Side-chain swaps in a minibinder against a PKD domain-containing protein

A phenylalanine on one of the target's strands was the landmark of this site, flanked by proline-containing loops and lying near an arginine and the chain's C-terminal tail. The target was a PKD domain-containing protein from Acidobacteriota, and the binder was a helical miniprotein of 83 residues.

Target sequence: MTRMWRTAILVGAWSVAAAAQAPVQEKDGKAPKDEARPEIGLKVSPLIAFSPAKIAVRAELKGGALDYEPFYCNTIIWDWDDGTTSENTPDCPPYEPGQSQIRRYYSSTHTYQTAGRYNVRFRMKKGDRTVGGNATVVQVRPGIRDASEPPQ

Starting binder: SEELLRQIEALMAKVEEVKKIADENAIYNLNIQLAWLDWLRRRLKAGGDVARIRRLYNEVRHVFEVDKAEVEEAAAEAEAAAQ

Predicted starting complex, target first:
């Protein structure tokens, strides 16, 4: 009984993909499928805005197991691709197999002061390791402040 | 021209209608679009370059149509979740 959730931990390690390691790992991103692992969806709204642009982001963990230790009580990082990040570390009870449940919905907001094409990243961490994440693009076009004679 | 002026004012009215179903974050961005449209309207009435104003109007309209679709989708999702 106690070993079932440990199997999920091992599978979670495979899912990390350690791409930074450059081992030879093999392959190419074709990790074994882990049906217990939730998929991570990421939405940004609006997709296009004028600066200063107020952007809402939402991440959803879909499917997989509710009891999935690699995604339990993670530090969450939003990387805004403008040199800033937002970080949240929740305060959770110790993980308990068969009882602990993952959080499936995450959100934040950010204001981009300048125009640009930003690759917004959501990352889930355990300690120093990124164990999951996703990214999407938002386009920020120059607002009136960046044109002549803004309305102020 | 008078047609472009009517288009700008019609778009401003459409933006105000979308704000009625938008959340606070969306309203913020829609208000910036209104400020752009008001600025274009004032430039047009002051005899500004019609071709340039039309290009800028088309850019704001494109951004609005994308934003409107996302606001409407969010409103529909909220209604479905409340079922």
């Amino acid at each position: 009984m106690t070993r079932m959730w440990r199997t999920a931990i091992l599978v979670g390690a495979w899912s990390v993909a350690a791409a930074a390691q450059a081992p030879v790992q093999e392959k190419d991103g074709k990790a074994p499928k882990d049906e217990a692992r939730p998929e991570i969806g990421l939405k940004v709204s609006p997709l296009i805005a004028f600066s200063p642009a107020k952007i809402a982001v939402r991440a959803e963990l879909k499917g997989g197991a509710l009891d999935y230790e690699p995604f339990y009580c993670n530090t969450i990082i939003w990387d805004w691709d403008d040199g800033t990040t937002s970080e949240n570390t929740p305060d959770c009870p110790p993980y308990e197999p068969g009882q602990s449940q993952i959080r499936r919905y995450y959100s934040s907001t950010h204001t981009y002061q300048t125009a640009g094409r930003y690759n917004v990243r959501f990352r889930m961490k355990k300690g120093d390791r990124t164990v999951g994440g996703n990214a999407t693009v938002v386009q920020v076009r120059p607002g009136i402040r960046d044109a002549s004679e803004p309305p102020q | 021209s008078e047609e472009l002026l009517r288009q700008i004012e019609a778009l401003m009215a459409k933006v105000e209608e979308v704000k009625k179903i938008a959340d606070e974050n969306a309203i913020y961005n829609l208000n910036i679009q209104l400020a752009w449209l008001d600025w274009l309207r004032r430039r047009l009435k002051a005899g500004g370059d019609v071709a340039r104003i039309r290009r800028l109007y088309n850019e704001v309209r494109h951004v609005f149509e994308v934003d409107k679709a996302e606001v409407e989708e969010a409103a529909a999702e909220a209604e479905a979740a409340a079922q």

Every structure and every effect on binding described here came from computation, not experiment.

The starting design met the target with its second and third helices. Binder residues Gln33, Trp36, Glu59, Val60 and Val63 gathered around that phenylalanine, Phe50, while Asn25, Tyr28, Asn29 and Glu70 made hydrogen bonds to the target's backbone. Each candidate was built from the current lead, initially this design, and compared with it.

The first candidate was N29V+R42N. Binder Asn29 lay against target Pro46 and hydrogen-bonded to the backbone of Lys54, while Arg42 only grazed target Pro151. The pair came out far behind in the prediction, with no reliable binding pose. Valine cannot make that side-chain hydrogen bond, a plausible cause, although the two swaps were not separated.

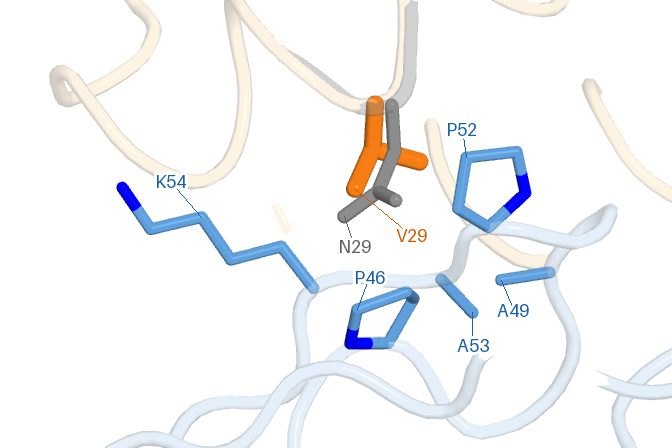
N29V, with the variant laid onto the earlier pose near target Pro46 and Lys54, showing the old side chain in gray, the new one in orange and target residues in blue. In every panel, a dashed line is a polar contact in that particular model; the text counts only contacts that most of the models share.

In A35V+E70D, binder Ala35 had been just within reach of target Ile144, and Glu70 had rested on Pro46 and Leu47, hydrogen-bonding to Ser45 and the Leu47 backbone. This candidate ranked lower. Val35 settled against Ile144 and binder Asp67 against Pro46, but Asp70 hardly reached its old partners. Aspartate is one carbon shorter than glutamate, and the lost hydrogen bonds may have outweighed the added packing.

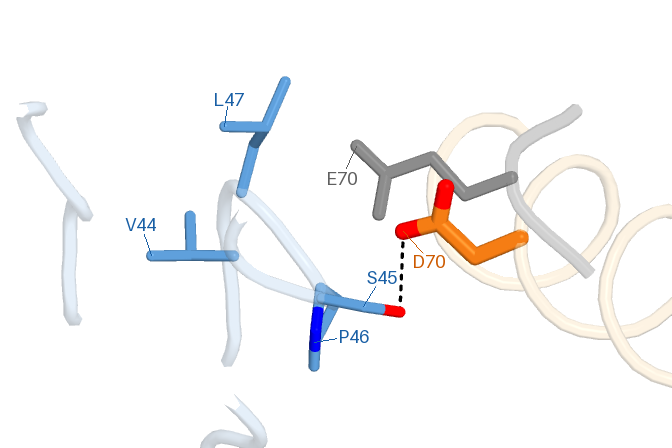
E70D beside target Ser45, Pro46 and Leu47.

Y28I+V66M replaced binder Tyr28, which lay along target Lys54 and hydrogen-bonded to the Pro52 backbone, and Val66, which brushed Leu47 and Ile48. It ranked much lower, and no dependable pose emerged. Isoleucine has neither tyrosine's ring nor its hydroxyl, but the longer methionine could also have been responsible.

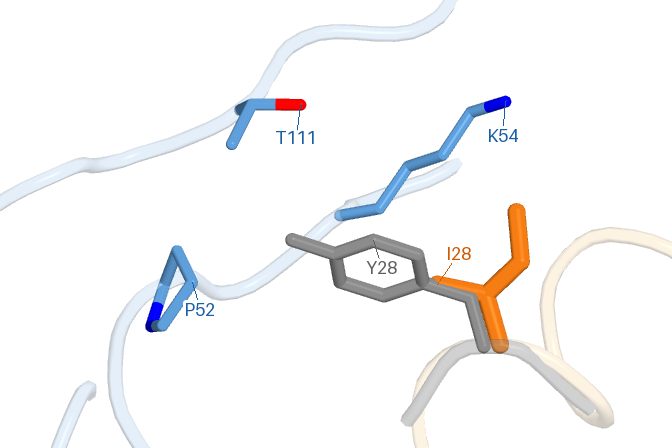
Y28I near target Pro52 and Lys54.

V66W then changed only the binder valine at the edge of target Leu47 and Ile48. The prediction put it far behind. Trp66 did pack against both residues, and binder Asn25 gained a hydrogen bond to the target's Ser45 backbone, so the contacts did not explain the loss. Perhaps the large ring was hard to accommodate.

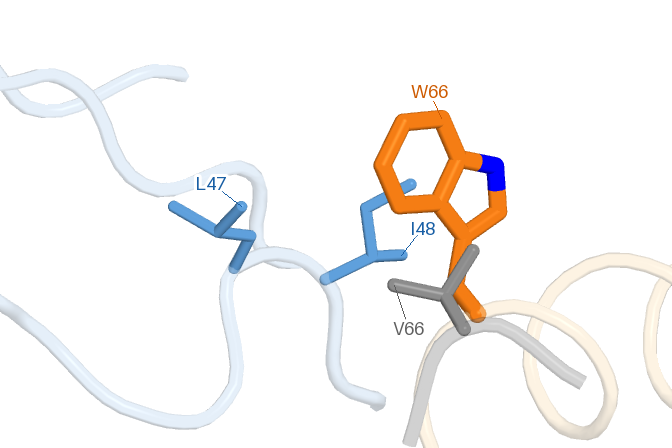
V66W beside target Leu47 and Ile48.

E59P swapped out the binder glutamate that lay against target Phe50 and Arg141 and formed a salt bridge with the arginine. The candidate ranked far lower. Pro59 scarcely touched either residue, and although binder Leu56 reached target Pro151, Trp39 lost Glu149. Proline removes the charge and tends to distort a helix, and both effects probably mattered.

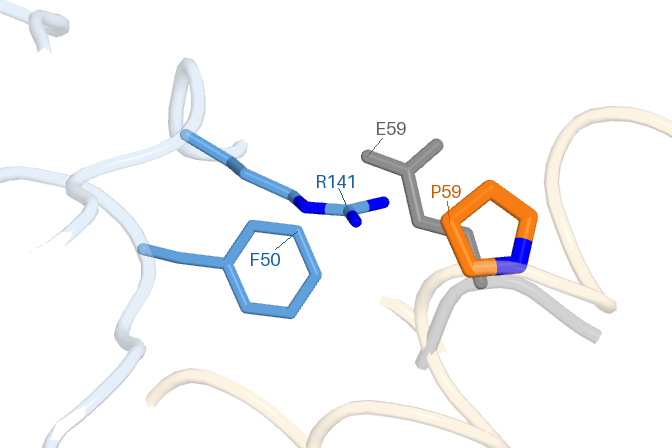
E59P beside target Phe50 and Arg141.

E59Q+E77Y changed the same salt-bridging glutamate along with binder Glu77, which had no consistent target contact. It came out behind. Tyr77 found no steady partner either, binder Asp67 picked up target Pro46, and Gln59 only skimmed Phe50 and Arg141. Since glutamine is close to glutamate in size and suits a helix, the missing charge was the likeliest explanation.

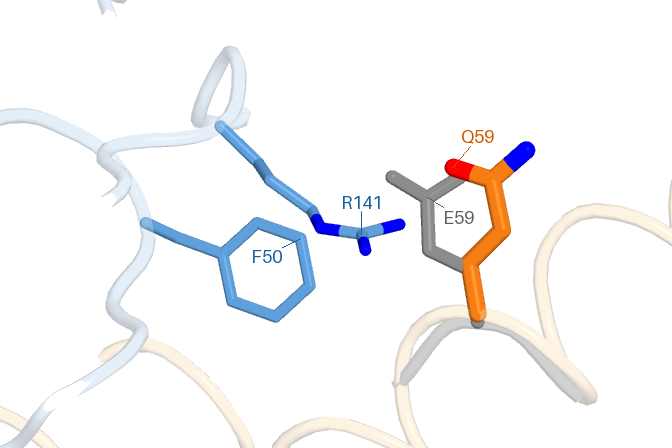
E59Q beside target Phe50 and Arg141.

A35F put an aromatic ring where the binder's alanine had lightly touched target Ile144. It fell well behind in the prediction. Phe35 packed on Ile144, while neighboring Trp36 lost target Ala147. As with valine, more hydrophobic contact here came without a better ranking, suggesting that this spot called for different chemistry.

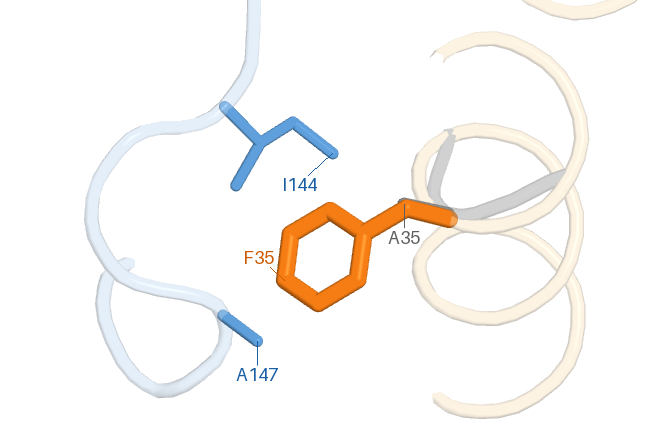
A35F near target Ile144 and Ala147, with the old binder laid onto the new pose.

D67K reversed the charge of binder Asp67, which made only glancing contact with target Pro46. This ranked much lower. Lys67 lay against Pro46 and hydrogen-bonded to Ser45, while binder Trp39 lost target Glu149. Those changes gave no clear reason for so large a drop, though a long, positive side chain may have suited this loop poorly.

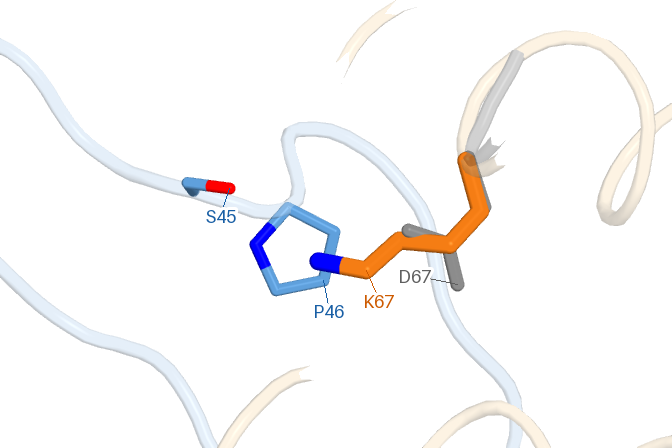
D67K near target Ser45 and Pro46, with the old binder laid onto the new pose.

W39Y+E70W altered both ends of the interface: binder Trp39 rested on target Glu149 and Pro151, and Glu70 held the loop from Ser45 to Leu47. The combination came out a long way behind. Tyr39 lay on Ile144 instead, Trp70 turned to Lys43 and Ser45 without the glutamate's hydrogen bonds, and binder Asn29 lost Pro46. Those bonds were again a suspect, though either swap could have contributed.

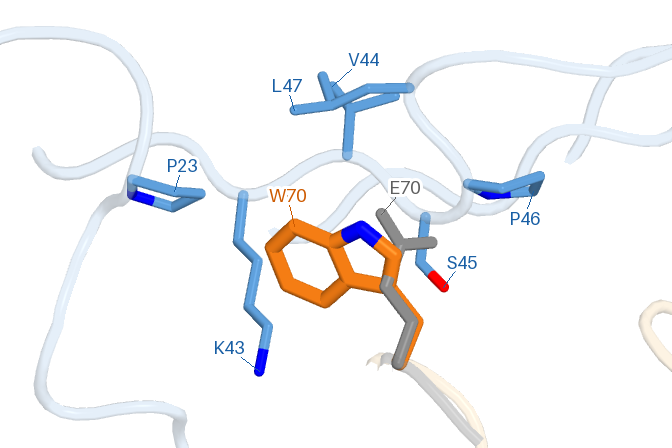
E70W near target Lys43, Ser45, Pro46 and Leu47, with the old binder laid onto the new pose.

N29Y was a single swap of the binder asparagine that touched target Pro46 and bonded to the Lys54 backbone. It ranked far lower and yielded no trustworthy pose. This time the loss belonged to position 29 alone, where a small amide probably reached the backbone in a way that a bulky ring could not.

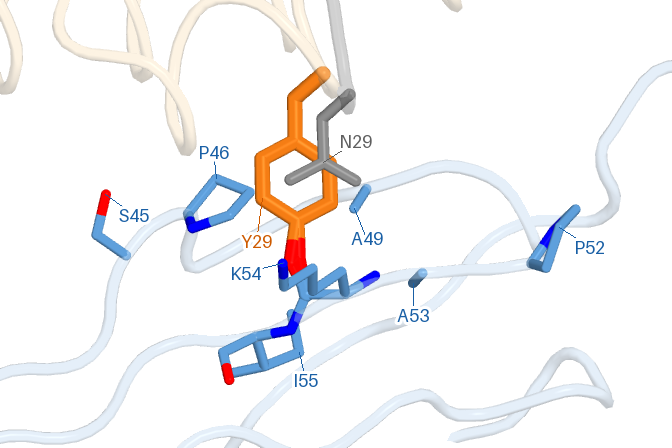
N29Y near target Pro46, Ala53 and Lys54.

Y28E+N29F replaced the adjacent binder residues that bonded to the backbones of target Pro52 and Lys54. The prediction placed it far behind. Glu28 formed a salt bridge with Lys54 and Phe29 packed on Pro46, but both backbone bonds disappeared. Binder Asn25 also left Lys54 for Ser45, and Trp39 lost Glu149. One new charge pair apparently could not replace that network.

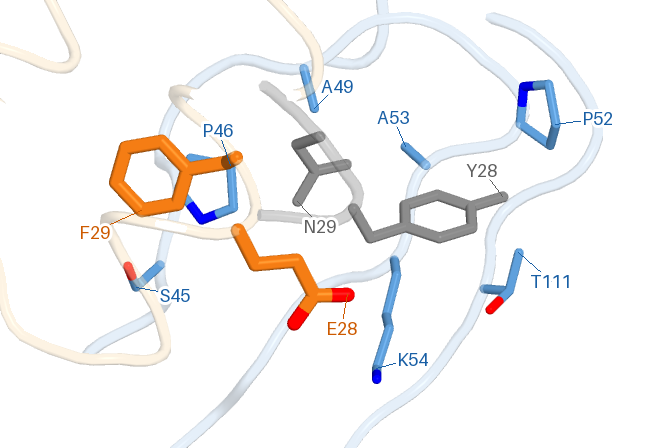
Y28E+N29F near target Pro46, Pro52 and Lys54.

A35E+D67N changed two binder residues with only marginal contacts, Ala35 at target Ile144 and Asp67 at Pro46. It came out ahead in the prediction and became the current lead. Glu35 formed a salt bridge with target Arg145, and Asn67 hydrogen-bonded to the Ile48 backbone. Binder Arg43 also engaged target Gln152, while Trp36 lost Ala147 and Trp39 lost Glu149. Each swap had found a complementary polar partner, which likely explained the gain, but neither was tested alone.

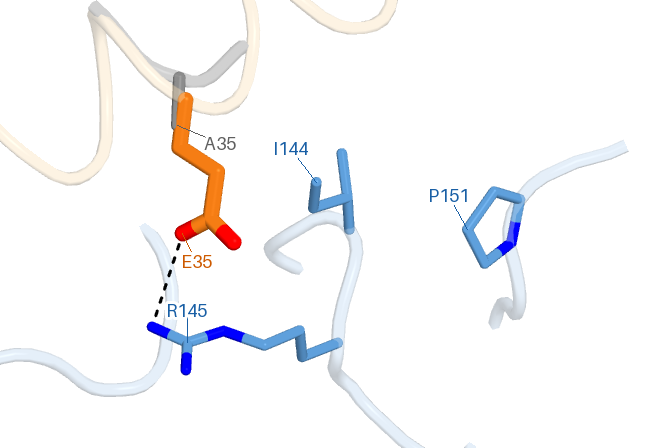
A35E near target Ile144 and Arg145.

W36F, made on this new background, shrank the binder ring that lay against target Phe50, Gly143 and Ile144. It ranked higher and took over as the current lead, carrying A35E and D67N with it. Phe36 kept all three contacts and added Pro151, although binder Trp39 lost Pro151 and Arg43 let go of Gln152. A side chain smaller than tryptophan seemed to fit this largely nonpolar patch more comfortably.

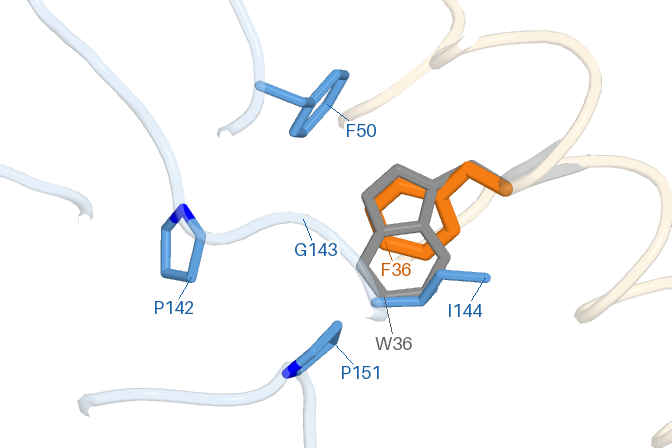
W36F among target Phe50, Gly143, Ile144 and Pro151.

F36Y added a hydroxyl to the binder ring now touching target Phe50, Gly143, Ile144 and Pro151. The ranking was essentially unchanged, so Phe36 stayed. Tyr36 touched the same residues, and its hydroxyl appeared to bring neither benefit nor penalty.

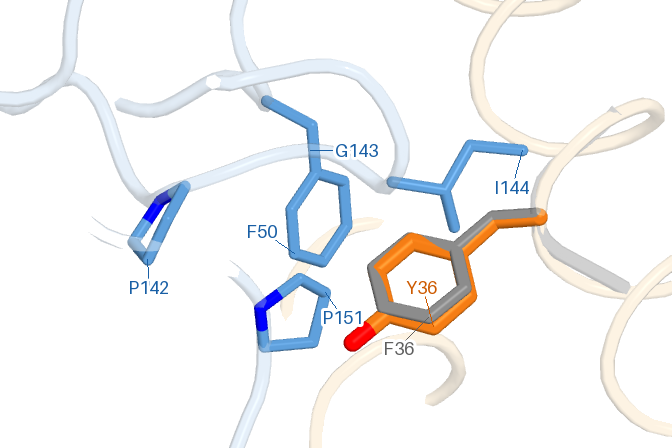
F36Y among target Phe50, Gly143, Ile144 and Pro151.

F36I put a branched aliphatic side chain in place of that same ring. It came out about level with the current lead and was not kept. Ile36 retained target Phe50 and Ile144 but gave up Gly143 and Pro151. Covering the first two evidently sufficed, with no need for an aromatic ring or the Pro151 contact.

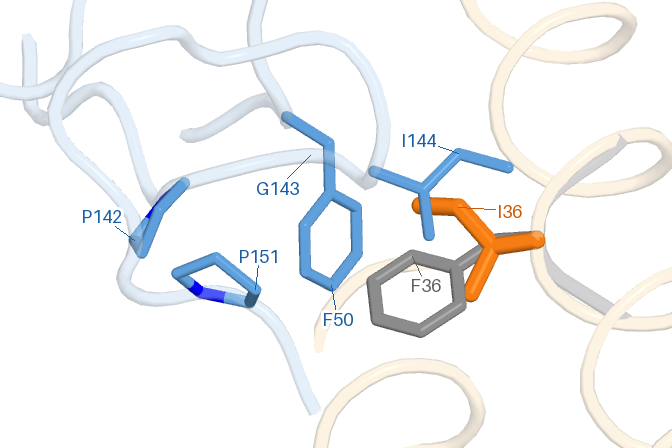
F36I near target Phe50, Gly143, Ile144 and Pro151.

R52Y+E59D replaced binder Arg52, which rested on target Gln152, and shortened Glu59, the partner of Phe50 and Arg141. The candidate ranked about the same, leaving the current lead in place. Tyr52 packed on Pro151 and Gln152, while binder Phe36 lost Pro151. Asp59 gave up Phe50 but kept the salt bridge. Set beside proline and glutamine, this suggested that charge mattered more than length at 59, though Tyr52 could have masked a cost.

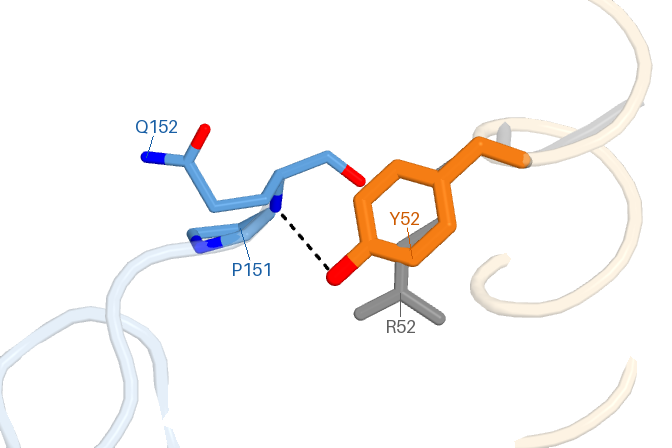
R52Y beside target Pro151 and Gln152.

Q33L made a hydrophobic residue of the binder glutamine lying against target Phe50. The prediction showed no real difference, and the swap was dropped. Leu33 packed on Phe50 too, so either side chain seemed to offer the ring enough surface.

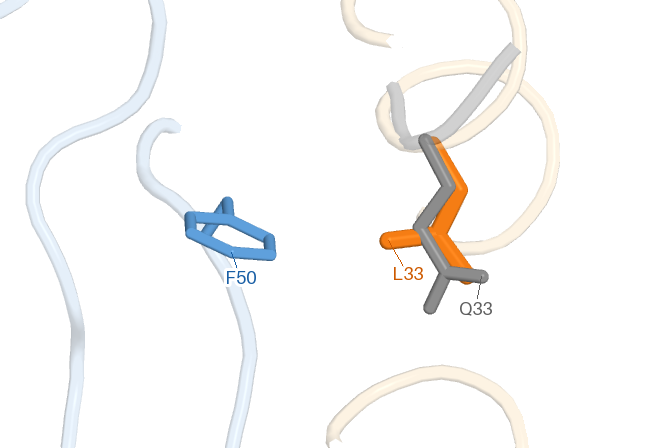
Q33L beside target Phe50.

R52H changed only the binder arginine resting on target Gln152. It ranked alongside the current lead without displacing it. His52 kept that contact and added a hydrogen bond to the Gln152 backbone, and binder Trp39 regained Pro151. Chain ends are often mobile, which may be why extra contacts there counted for little.

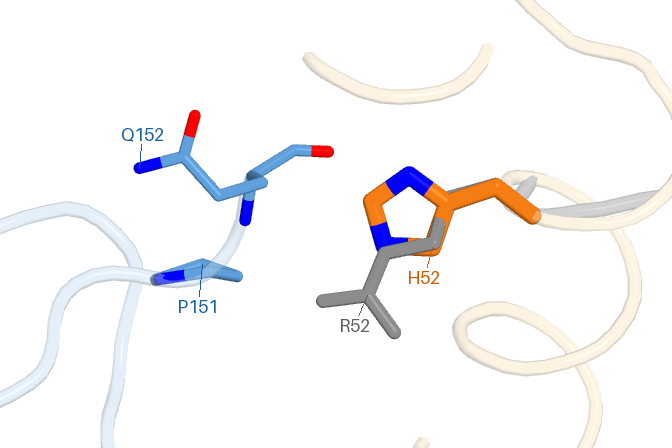
R52H beside target Pro151 and Gln152.

I32A+E35S trimmed binder Ile32, which packed on target Phe50 and Pro52, and Glu35, which lay against Ile144 and Arg145 and paired with the arginine's charge. This came out behind. Ala32 had no lasting contact, Ser35 merely brushed Ile144, and binder Tyr28 no longer packed on Pro52. New contacts from Asn25 to the target's Ser45 backbone and from Glu70 to Leu47 did not compensate. The lost packing and the lost salt bridge were both plausible causes.

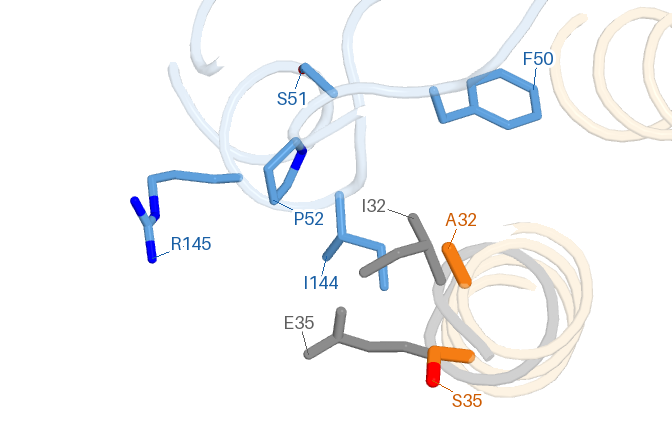
I32A+E35S near target Phe50, Pro52, Ile144 and Arg145.

The best design overall therefore carried A35E+W36F+D67N. It ranked far higher than the starting design, and its interface was predicted with confidence.

Final binder: SEELLRQIEALMAKVEEVKKIADENAIYNLNIQLEFLDWLRRRLKAGGDVARIRRLYNEVRHVFEVNKAEVEEAAAEAEAAAQ

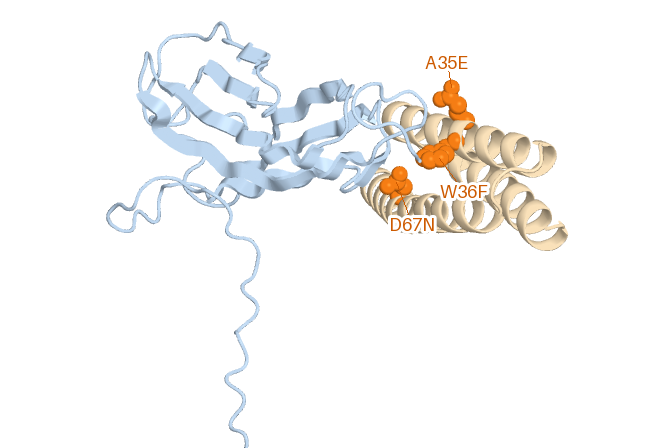
The whole final complex, with the target in pale blue, the binder in pale orange and the side chains that differ from the start as orange spheres.

For this target, the predictions favored a snug, mostly nonpolar cover over Phe50, supplied by binder positions 32, 33, 36, 60 and 63. Phenylalanine, tyrosine and isoleucine served about equally at 36, where tryptophan did less well, and glutamine or leucine suited 33. Around that center they favored acids facing the target's arginines: glutamate at 35 for Arg145, and glutamate or probably aspartate at 59 for Arg141.

They also favored polar side chains able to reach the target's backbone: Asn25 and Asn29 for Lys54, Asn67 for Ile48 and Glu70 for Leu47, with Tyr28 lying against Pro52 and Lys54. Every candidate that replaced Tyr28, Asn29 or Glu70 ranked lower, though only position 29 was tested alone. Position 52, by the target's tail, was permissive. The choices to avoid were large rings at 29, 35 and 66, lysine at 67 and loss of the charge at 59, especially to proline. Added contact alone did not reliably improve predicted binding.